User: A tyrosine and a phenylalanine sit on neighboring helices of my target, the PF03932 family protein CutC from Bacillaceae. What does a minibinder need to fit there?

Target: MNHMVKEVCLENDTHVRKAIQFGAQRIELCDNLNVGGTTVSIETCKRVVAMCKENGVTVMALIRCRGGDFIYNEAELREMEASISSFKQFGVDGFVLGCLTPENKLHVPHMRRLLQLVDPQTVTFHMAFDQLASPFEAIDQLSRWRVKRILTHGPHKEIEENLTTLAAYETYADERIVIMPGGGVTKDNASHIAATTGVKELHGTRILW

Starting binder: VTQDSREAGRDKIFILSHAEAKRRAPRGASRAEFFRILEGVLQEFARDGRFTPTEREAARGLVALLRR

Co-folded model of the target and the binder:
Amino acid sequence: MNHMVKEVCLENDTHVRKAIQFGAQRIELCDNLNVGGTTVSIETCKRVVAMCKENGVTVMALIRCRGGDFIYNEAELREMEASISSFKQFGVDGFVLGCLTPENKLHVPHMRRLLQLVDPQTVTFHMAFDQLASPFEAIDQLSRWRVKRILTHGPHKEIEENLTTLAAYETYADERIVIMPGGGVTKDNASHIAATTGVKELHGTRILW
Amino acid sequence: VTQDSREAGRDKIFILSHAEAKRRAPRGASRAEFFRILEGVLQEFARDGRFTPTEREAARGLVALLRR
Repeated sequence: MNHMVKEVCLENDTHVRKAIQFGAQRIELCDNLNVGGTTVSIETCKRVVAMCKENGVTVMALIRCRGGDFIYNEAELREMEASISSFKQFGVDGFVLGCLTPENKLHVPHMRRLLQLVDPQTVTFHMAFDQLASPFEAIDQLSRWRVKRILTHGPHKEIEENLTTLAAYETYADERIVIMPGGGVTKDNASHIAATTGVKELHGTRILW
Repeated sequence: VTQDSREAGRDKIFILSHAEAKRRAPRGASRAEFFRILEGVLQEFARDGRFTPTEREAARGLVALLRR
């Protein structure tokens, strides 16, 4: 447990100081958590990065221009590219992103465009992963792209029903890419999830409190 | 048999074999020991008539993958 990385999912700057006080190592910075998160404003990004740098906390910015699906048109993808370019200038430590085809596969051209803008070792592929038709093949491809981490809840609504699958993802990844469970991960169940699945990183809104 | 059907069969076989290997493994098994157990389970699955021919072929492919 002492070697676990816990990533706190935050909506705008409201709870950043609380996350720092509770010892957050890394945050995922989002807006609009009611639709699963969207990209924050430039002003929010600047404020949060400044506070987190002052306190040694890693900032991951969600790059998701709207709620809904992960199937983007050209204008939406260009908006996401612009967000990445802006947030790099403000010292964001990494990016959380994911693009799918209508057939529930990784969108190779869109992913390559976004990954060309960043070091892939600063990237988390987000919960779009849970919609993939072939998650194990996606683990292989994301690893080939040198993406650092996959955020996944698993196939069932309740995280406790997904522990076998999450453990299988961890074994299959074989240290090529980090498997990070999220969705329903809290301070109360974090140790059990880590022990059962073997994962080394966890993500949640209530993971520290 | 389509590509999507083969992928689904392989995913199923890996999840089931992993669960079985985890049940068999002693507490504190090393990574190498766990992978040897998993390979053994996959070899059993490759001969198990409860699986379809496509699923048994997937098990054989996974054994080959683990040996690399």

Expert: Comparing variants can tell us, though every structure here is predicted, and every outcome reflects a model's rating of the interface rather than a measurement. Each variant is made from and compared with the parent sequence, the best design so far. The binder has 68 residues and three helices, so residues numbered above 100 are always the target's.

User: What does Leu65Tyr do?

Expert: Leu65, on the binder's third helix, rests against target Tyr172. The mutation is predicted to boost binding and is carried forward. Tyrosine keeps that contact and adds hydrogen bonds to Asp140 and Arg176, so its hydroxyl probably helps by reaching polar groups that leucine cannot use.

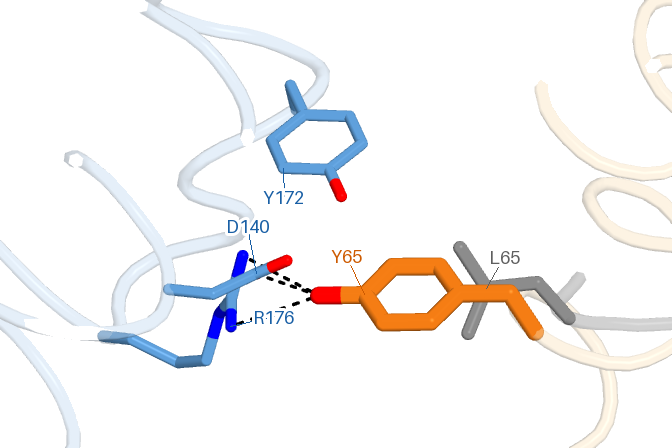
Leu65Tyr with the old side chain in gray, the new one in orange, and target Asp140, Tyr172 and Arg176 in blue. Dashes in these pictures mark polar contacts in a single prediction; the text follows the consensus of the predictions, so the two can differ.

User: And Asp11Ala/Leu38Gln?

Expert: Asp11 on the first helix lies against target Phe136, while Leu38 on the second only grazes Thr171. By the model, this variant is far less likely to bind, and it is dropped. No reliable pose emerges. Either trimming Asp11 or putting a polar group in place of Leu38 could be responsible.

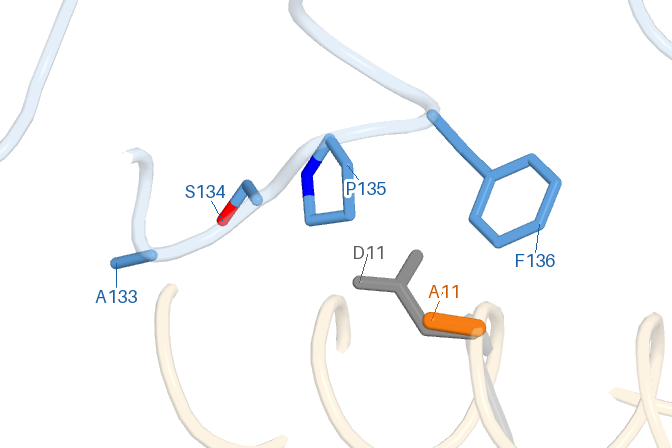
Asp11Ala beside target Ala133, Ser134, Pro135 and Phe136.

User: What about His18Ile/Arg31Tyr?

Expert: His18, on the first helix, touches target Ala167 and Ala168 and hydrogen-bonds to Thr171. Arg31, on the second, forms salt bridges with Asp174 and Glu175. Replacing both is predicted to diminish binding sharply, so the parent sequence stands. The binder's placement becomes uncertain. Isoleucine cannot make histidine's hydrogen bond and tyrosine lacks arginine's charge, and either loss may matter.

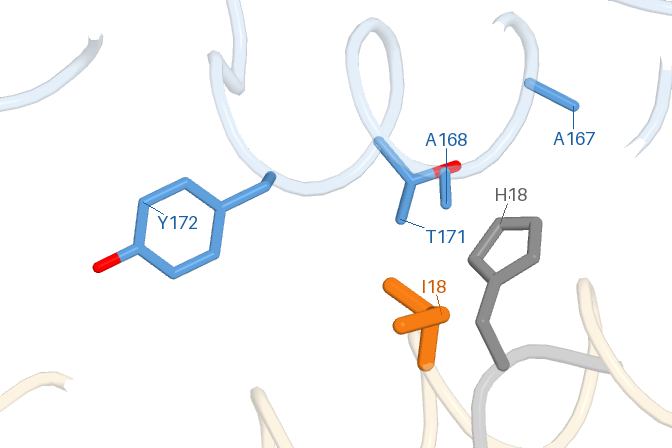
His18Ile near target Ala167, Ala168, Thr171 and Tyr172.

User: How does Phe14Ile fare?

Expert: Phe14 sits midway along the first helix, among target Phe136, Ala168 and Tyr172. The variant is predicted to bind much more weakly and is set aside. Isoleucine still touches both aromatic rings but loses Ala168, and other contacts go too, including binder Asp4's salt bridge with Lys105. The broad phenyl ring seems to fill this space and seat the whole helix.

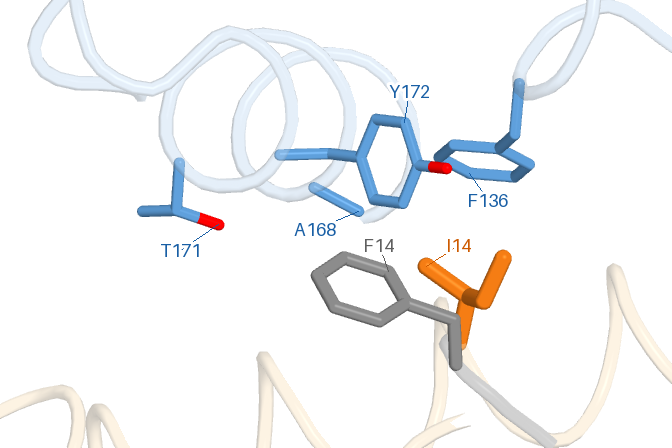
Phe14Ile among target Phe136, Ala168, Thr171 and Tyr172.

User: What happens with Glu7Asn/Lys22Met?

Expert: These lie toward opposite ends of the first helix. Glu7 hydrogen-bonds to target Ser134 but is close to the similarly charged Glu137, and Lys22 hydrogen-bonds to the backbone of Thr196. Predicted binding gets a large boost, and both mutations join the parent sequence. Asn7 hydrogen-bonds to Ser134 and Glu137, while Met22 settles against Ala167. Relief of charge repulsion and new nonpolar contact are both plausible causes, and this pair cannot separate them.

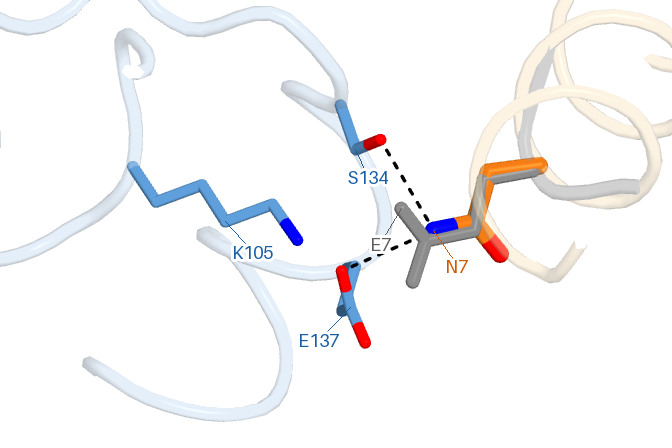
Glu7Asn with target Lys105, Ser134 and Glu137.

User: What does Tyr65Ile change?

Expert: Tyr65 contacts target Tyr172 and hydrogen-bonds to Asp140 and Arg176. With isoleucine the design is predicted to bind worse, so tyrosine stays. Ile65 makes no lasting contact with the target, and binder His18 loses a hydrogen bond to the Ala167 backbone. Like leucine, isoleucine apparently lacks the reach and polar tip that suit this spot.

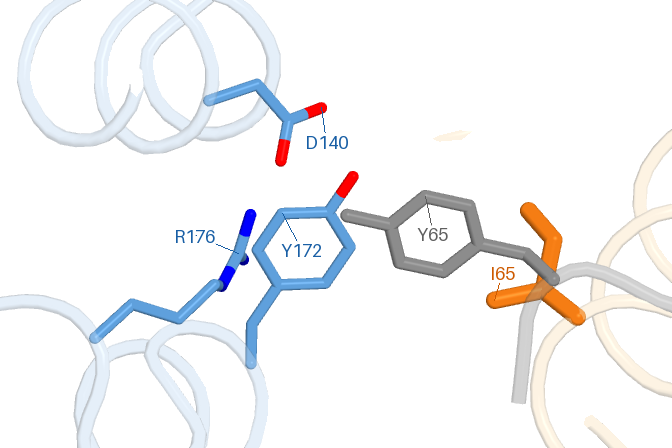
Tyr65Ile with target Asp140, Tyr172 and Arg176.

User: And Asp11Lys?

Expert: This reverses the charge of the residue lying against target Phe136. The model makes binding far less likely, and Asp11 is retained. There is no dependable pose to inspect, but a long, positive side chain may fit poorly so close to the target's surface.

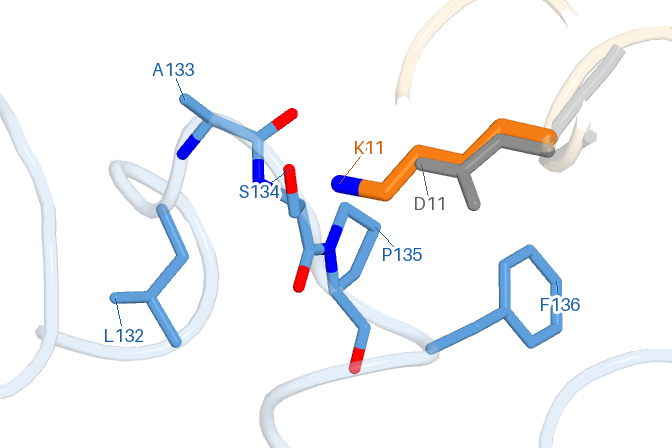
Asp11Lys, laid onto the parent sequence's pose, near target Ala133, Ser134, Pro135 and Phe136.

User: How about Arg10Ile/Tyr65Asn?

Expert: Both residues touch target Tyr172. Arg10, on the first helix, also hydrogen-bonds to it, while Tyr65 bonds to Asp140 and Arg176. This variant is predicted to bind much worse and is discarded. The model cannot place it with confidence. Shortening both side chains probably strips support from around Tyr172, though each one's share is unknown.

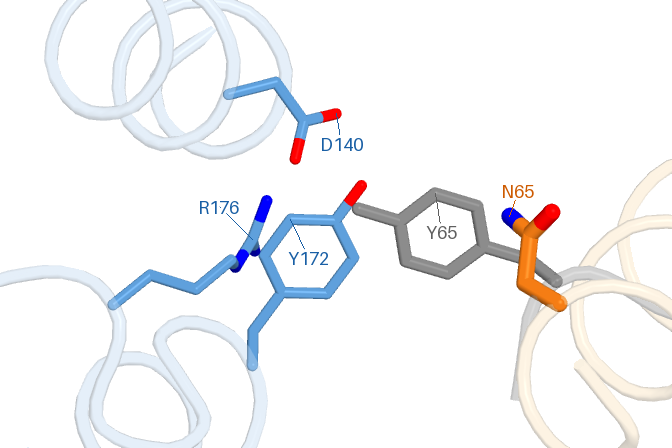
Tyr65Asn, laid onto the parent sequence's pose, with target Asp140, Tyr172 and Arg176.

User: What is predicted for His18Phe/Phe35Lys?

Expert: His18 hydrogen-bonds to target Thr171 and the Ala167 backbone, and Phe35 on the second helix leans on Thr171 and Asp174. The pair is predicted to diminish binding and is not kept. Phe18 covers the same residues as histidine without the hydrogen bonds. Lys35 trades its packing for a salt bridge with Asp174, while binder Arg31 loses its own. The new bridge may therefore only replace an old one, leaving the other losses uncompensated.

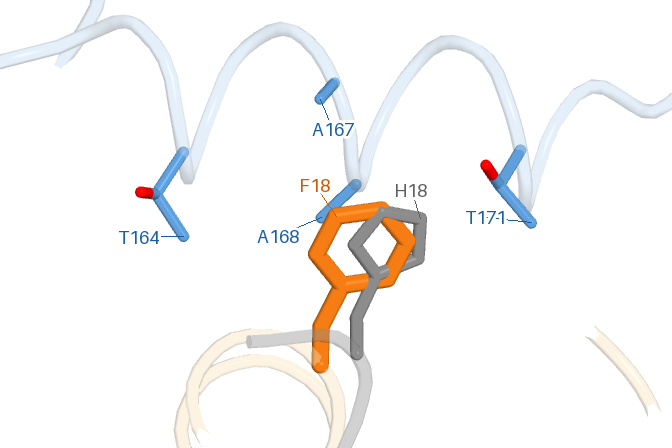
His18Phe near target Thr164, Ala167, Ala168 and Thr171.

User: What about Ile15Trp?

Expert: Ile15, on the first helix, touches target Phe136. Tryptophan leaves the design far less likely to bind, by the model, so the parent sequence is unchanged. No trustworthy pose results, perhaps because the double ring is too bulky to let the helix lie against the target.

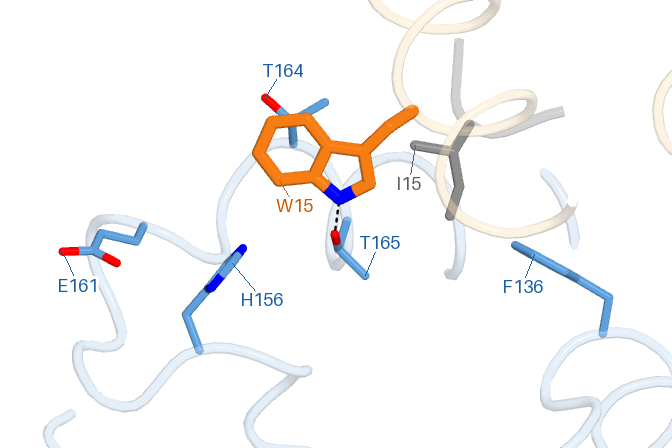
Ile15Trp near target Phe136, His156, Glu161, Thr164 and Thr165.

User: And His18Phe by itself?

Expert: Here His18, with its hydrogen bonds to target Ala167 and Thr171, is replaced while Phe35 remains. Binding is predicted to be much weaker, and histidine stays. The pose is unreliable, but every variant replacing His18 has fallen behind, suggesting that its compact, polar ring matters. Lys35 appears to have softened this loss in the earlier pair.

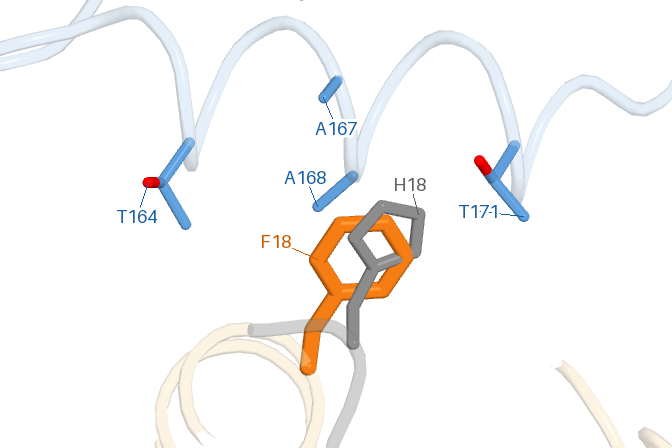
His18Phe as a single mutation, with target Thr164, Ala167, Ala168 and Thr171.

User: What does Arg10Lys/Ile15Leu do?

Expert: Arg10 touches and hydrogen-bonds to target Tyr172, and Ile15 meets Phe136. This variant is predicted to bind more tightly and becomes the parent sequence. Both new residues preserve those contacts, with Lys10 adding a salt bridge to Asp140 and Leu15 reaching Thr165. Binder Phe14 and Met22 gain contacts too, although Asn7 loses its hydrogen bond to Glu137, and Tyr65 swaps its bond to Asp140 for one to the Tyr172 backbone. Together, these conservative mutations seem to refine the fit.

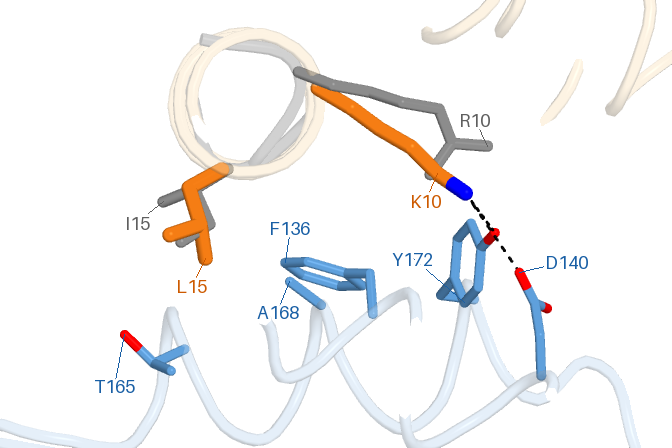
Arg10Lys/Ile15Leu with target Phe136, Asp140, Thr165, Ala168 and Tyr172.

User: How does Asn7Thr compare?

Expert: Asn7 now simply rests on target Ser134. Threonine is predicted to diminish binding and is not adopted. It only brushes Ser134 and Glu137, so although it is polar, it may be too short to hold the contact.

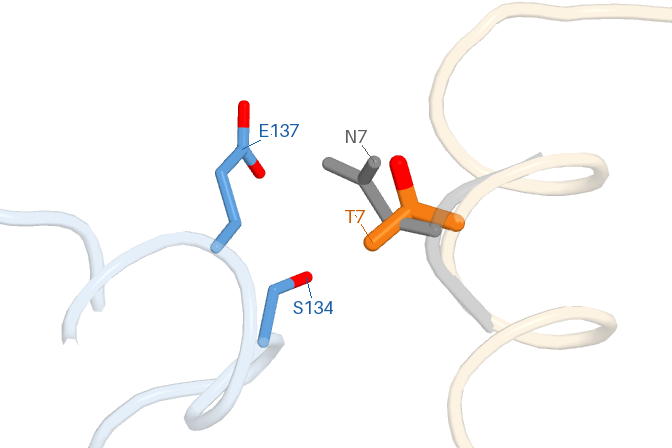
Asn7Thr with target Ser134 and Glu137.

User: And Lys10Leu/Asp11Ser?

Expert: Lys10 links target Asp140 and Tyr172, and Asp11 lies against Phe136. The variant is less likely to bind, by the model, so neither mutation is kept. Ser11 still touches Phe136, but Leu10 hardly reaches the target, and binder Tyr65 loses its hold on Tyr172 and Arg176. A few polar contacts form elsewhere. Losing lysine's interactions is a likely cause, though serine may contribute.

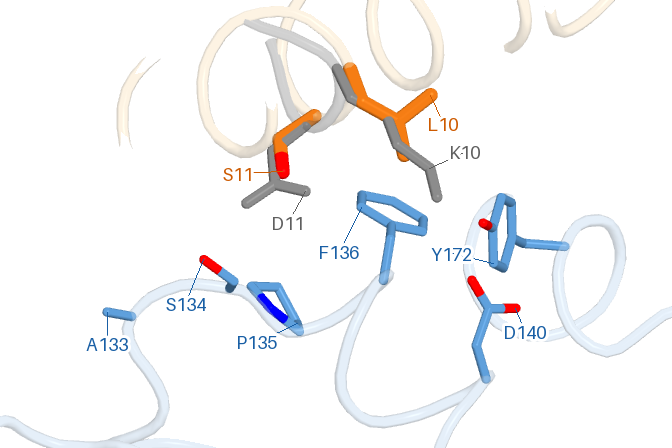
Lys10Leu/Asp11Ser near target Ser134, Phe136, Asp140 and Tyr172.

User: What about Asn7Val?

Expert: This puts a branched, nonpolar side chain where asparagine meets target Ser134. The design is predicted to bind far worse, and Asn7 remains. Valine finds no stable contact, and binder Asp4 loses its salt bridge with Lys105, although Tyr65 regains its bond to Asp140. The start of the helix probably sits less securely.

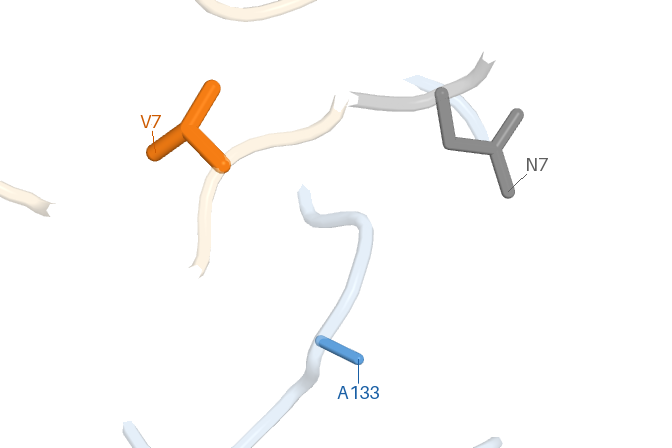
Asn7Val near target Ala133, with the parent binder laid onto the variant's pose.

User: And Asn7Tyr?

Expert: The same amide beside target Ser134 gives way to a large ring. Much weaker binding is predicted, so the parent sequence holds. Tyr7 lies on Pro135 instead, the bridge from Asp4 to Lys105 disappears, and Lys10 no longer rests against Tyr172. Accommodating the ring may shift the helix.

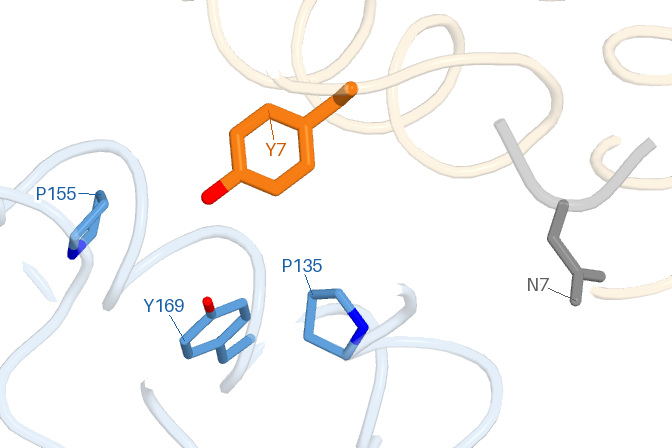
Asn7Tyr with target Pro135, Pro155 and Tyr169, the parent binder laid onto the variant's pose.

User: What does Ser5Glu do?

Expert: Ser5, early in the first helix, has no consistent contact with the target. The variant is predicted to bind better and is carried forward. Glu5 has no such contact either, so the contacts do not explain the gain.

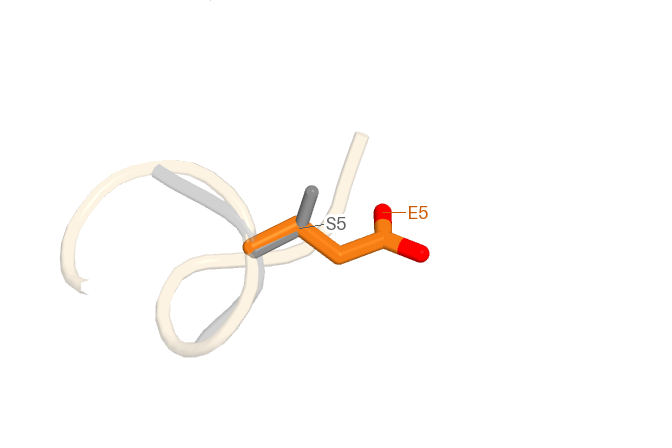
Ser5Glu, with no target residue close enough to be drawn.

User: Which design ranks highest overall?

Expert: The one carrying Ser5Glu/Glu7Asn/Arg10Lys/Ile15Leu/Lys22Met/Leu65Tyr. It is predicted to bind far better than the starting binder, and its interface is modelled with confidence.

Its sequence: VTQDERNAGKDKIFLLSHAEAMRRAPRGASRAEFFRILEGVLQEFARDGRFTPTEREAARGLVAYLRR

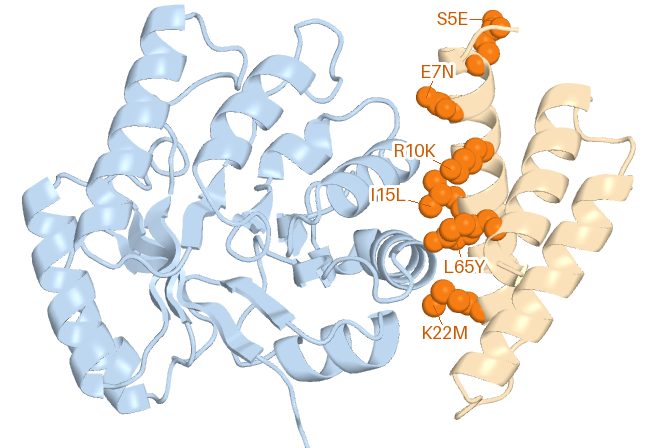
The whole final complex, with the target in pale blue, the binder in pale orange and side chains that differ from the start as orange spheres.

User: So what does this target want from a binder?

Expert: The predictions favor a helix laid across target Phe136 and Tyr172. At its center they favor aromatic Phe14, flanked by short Asp11 and a medium-sized aliphatic residue at 15, with His18 hydrogen-bonding to Thr171 and the Ala167 backbone. Around Tyr172, they prefer long side chains with polar tips: Lys10 reaching Asp140, and Tyr65 reaching Arg176. Asparagine does best at binder position 7, beside Ser134. The top design also has Met22 against Thr164 and Ala167, Phe35 against Thr171, and salt bridges from Asp4 to Lys105 and from Arg31 and Arg68 to Asp174, though no variant isolates their contributions.

The predictions argue against isoleucine at binder position 14, tryptophan at 15, lysine at 11, nonpolar replacements for His18, and shorter side chains at 65 and probably 10. At position 7, they disfavor branched or bulky residues, and possibly a negative charge next to target Glu137.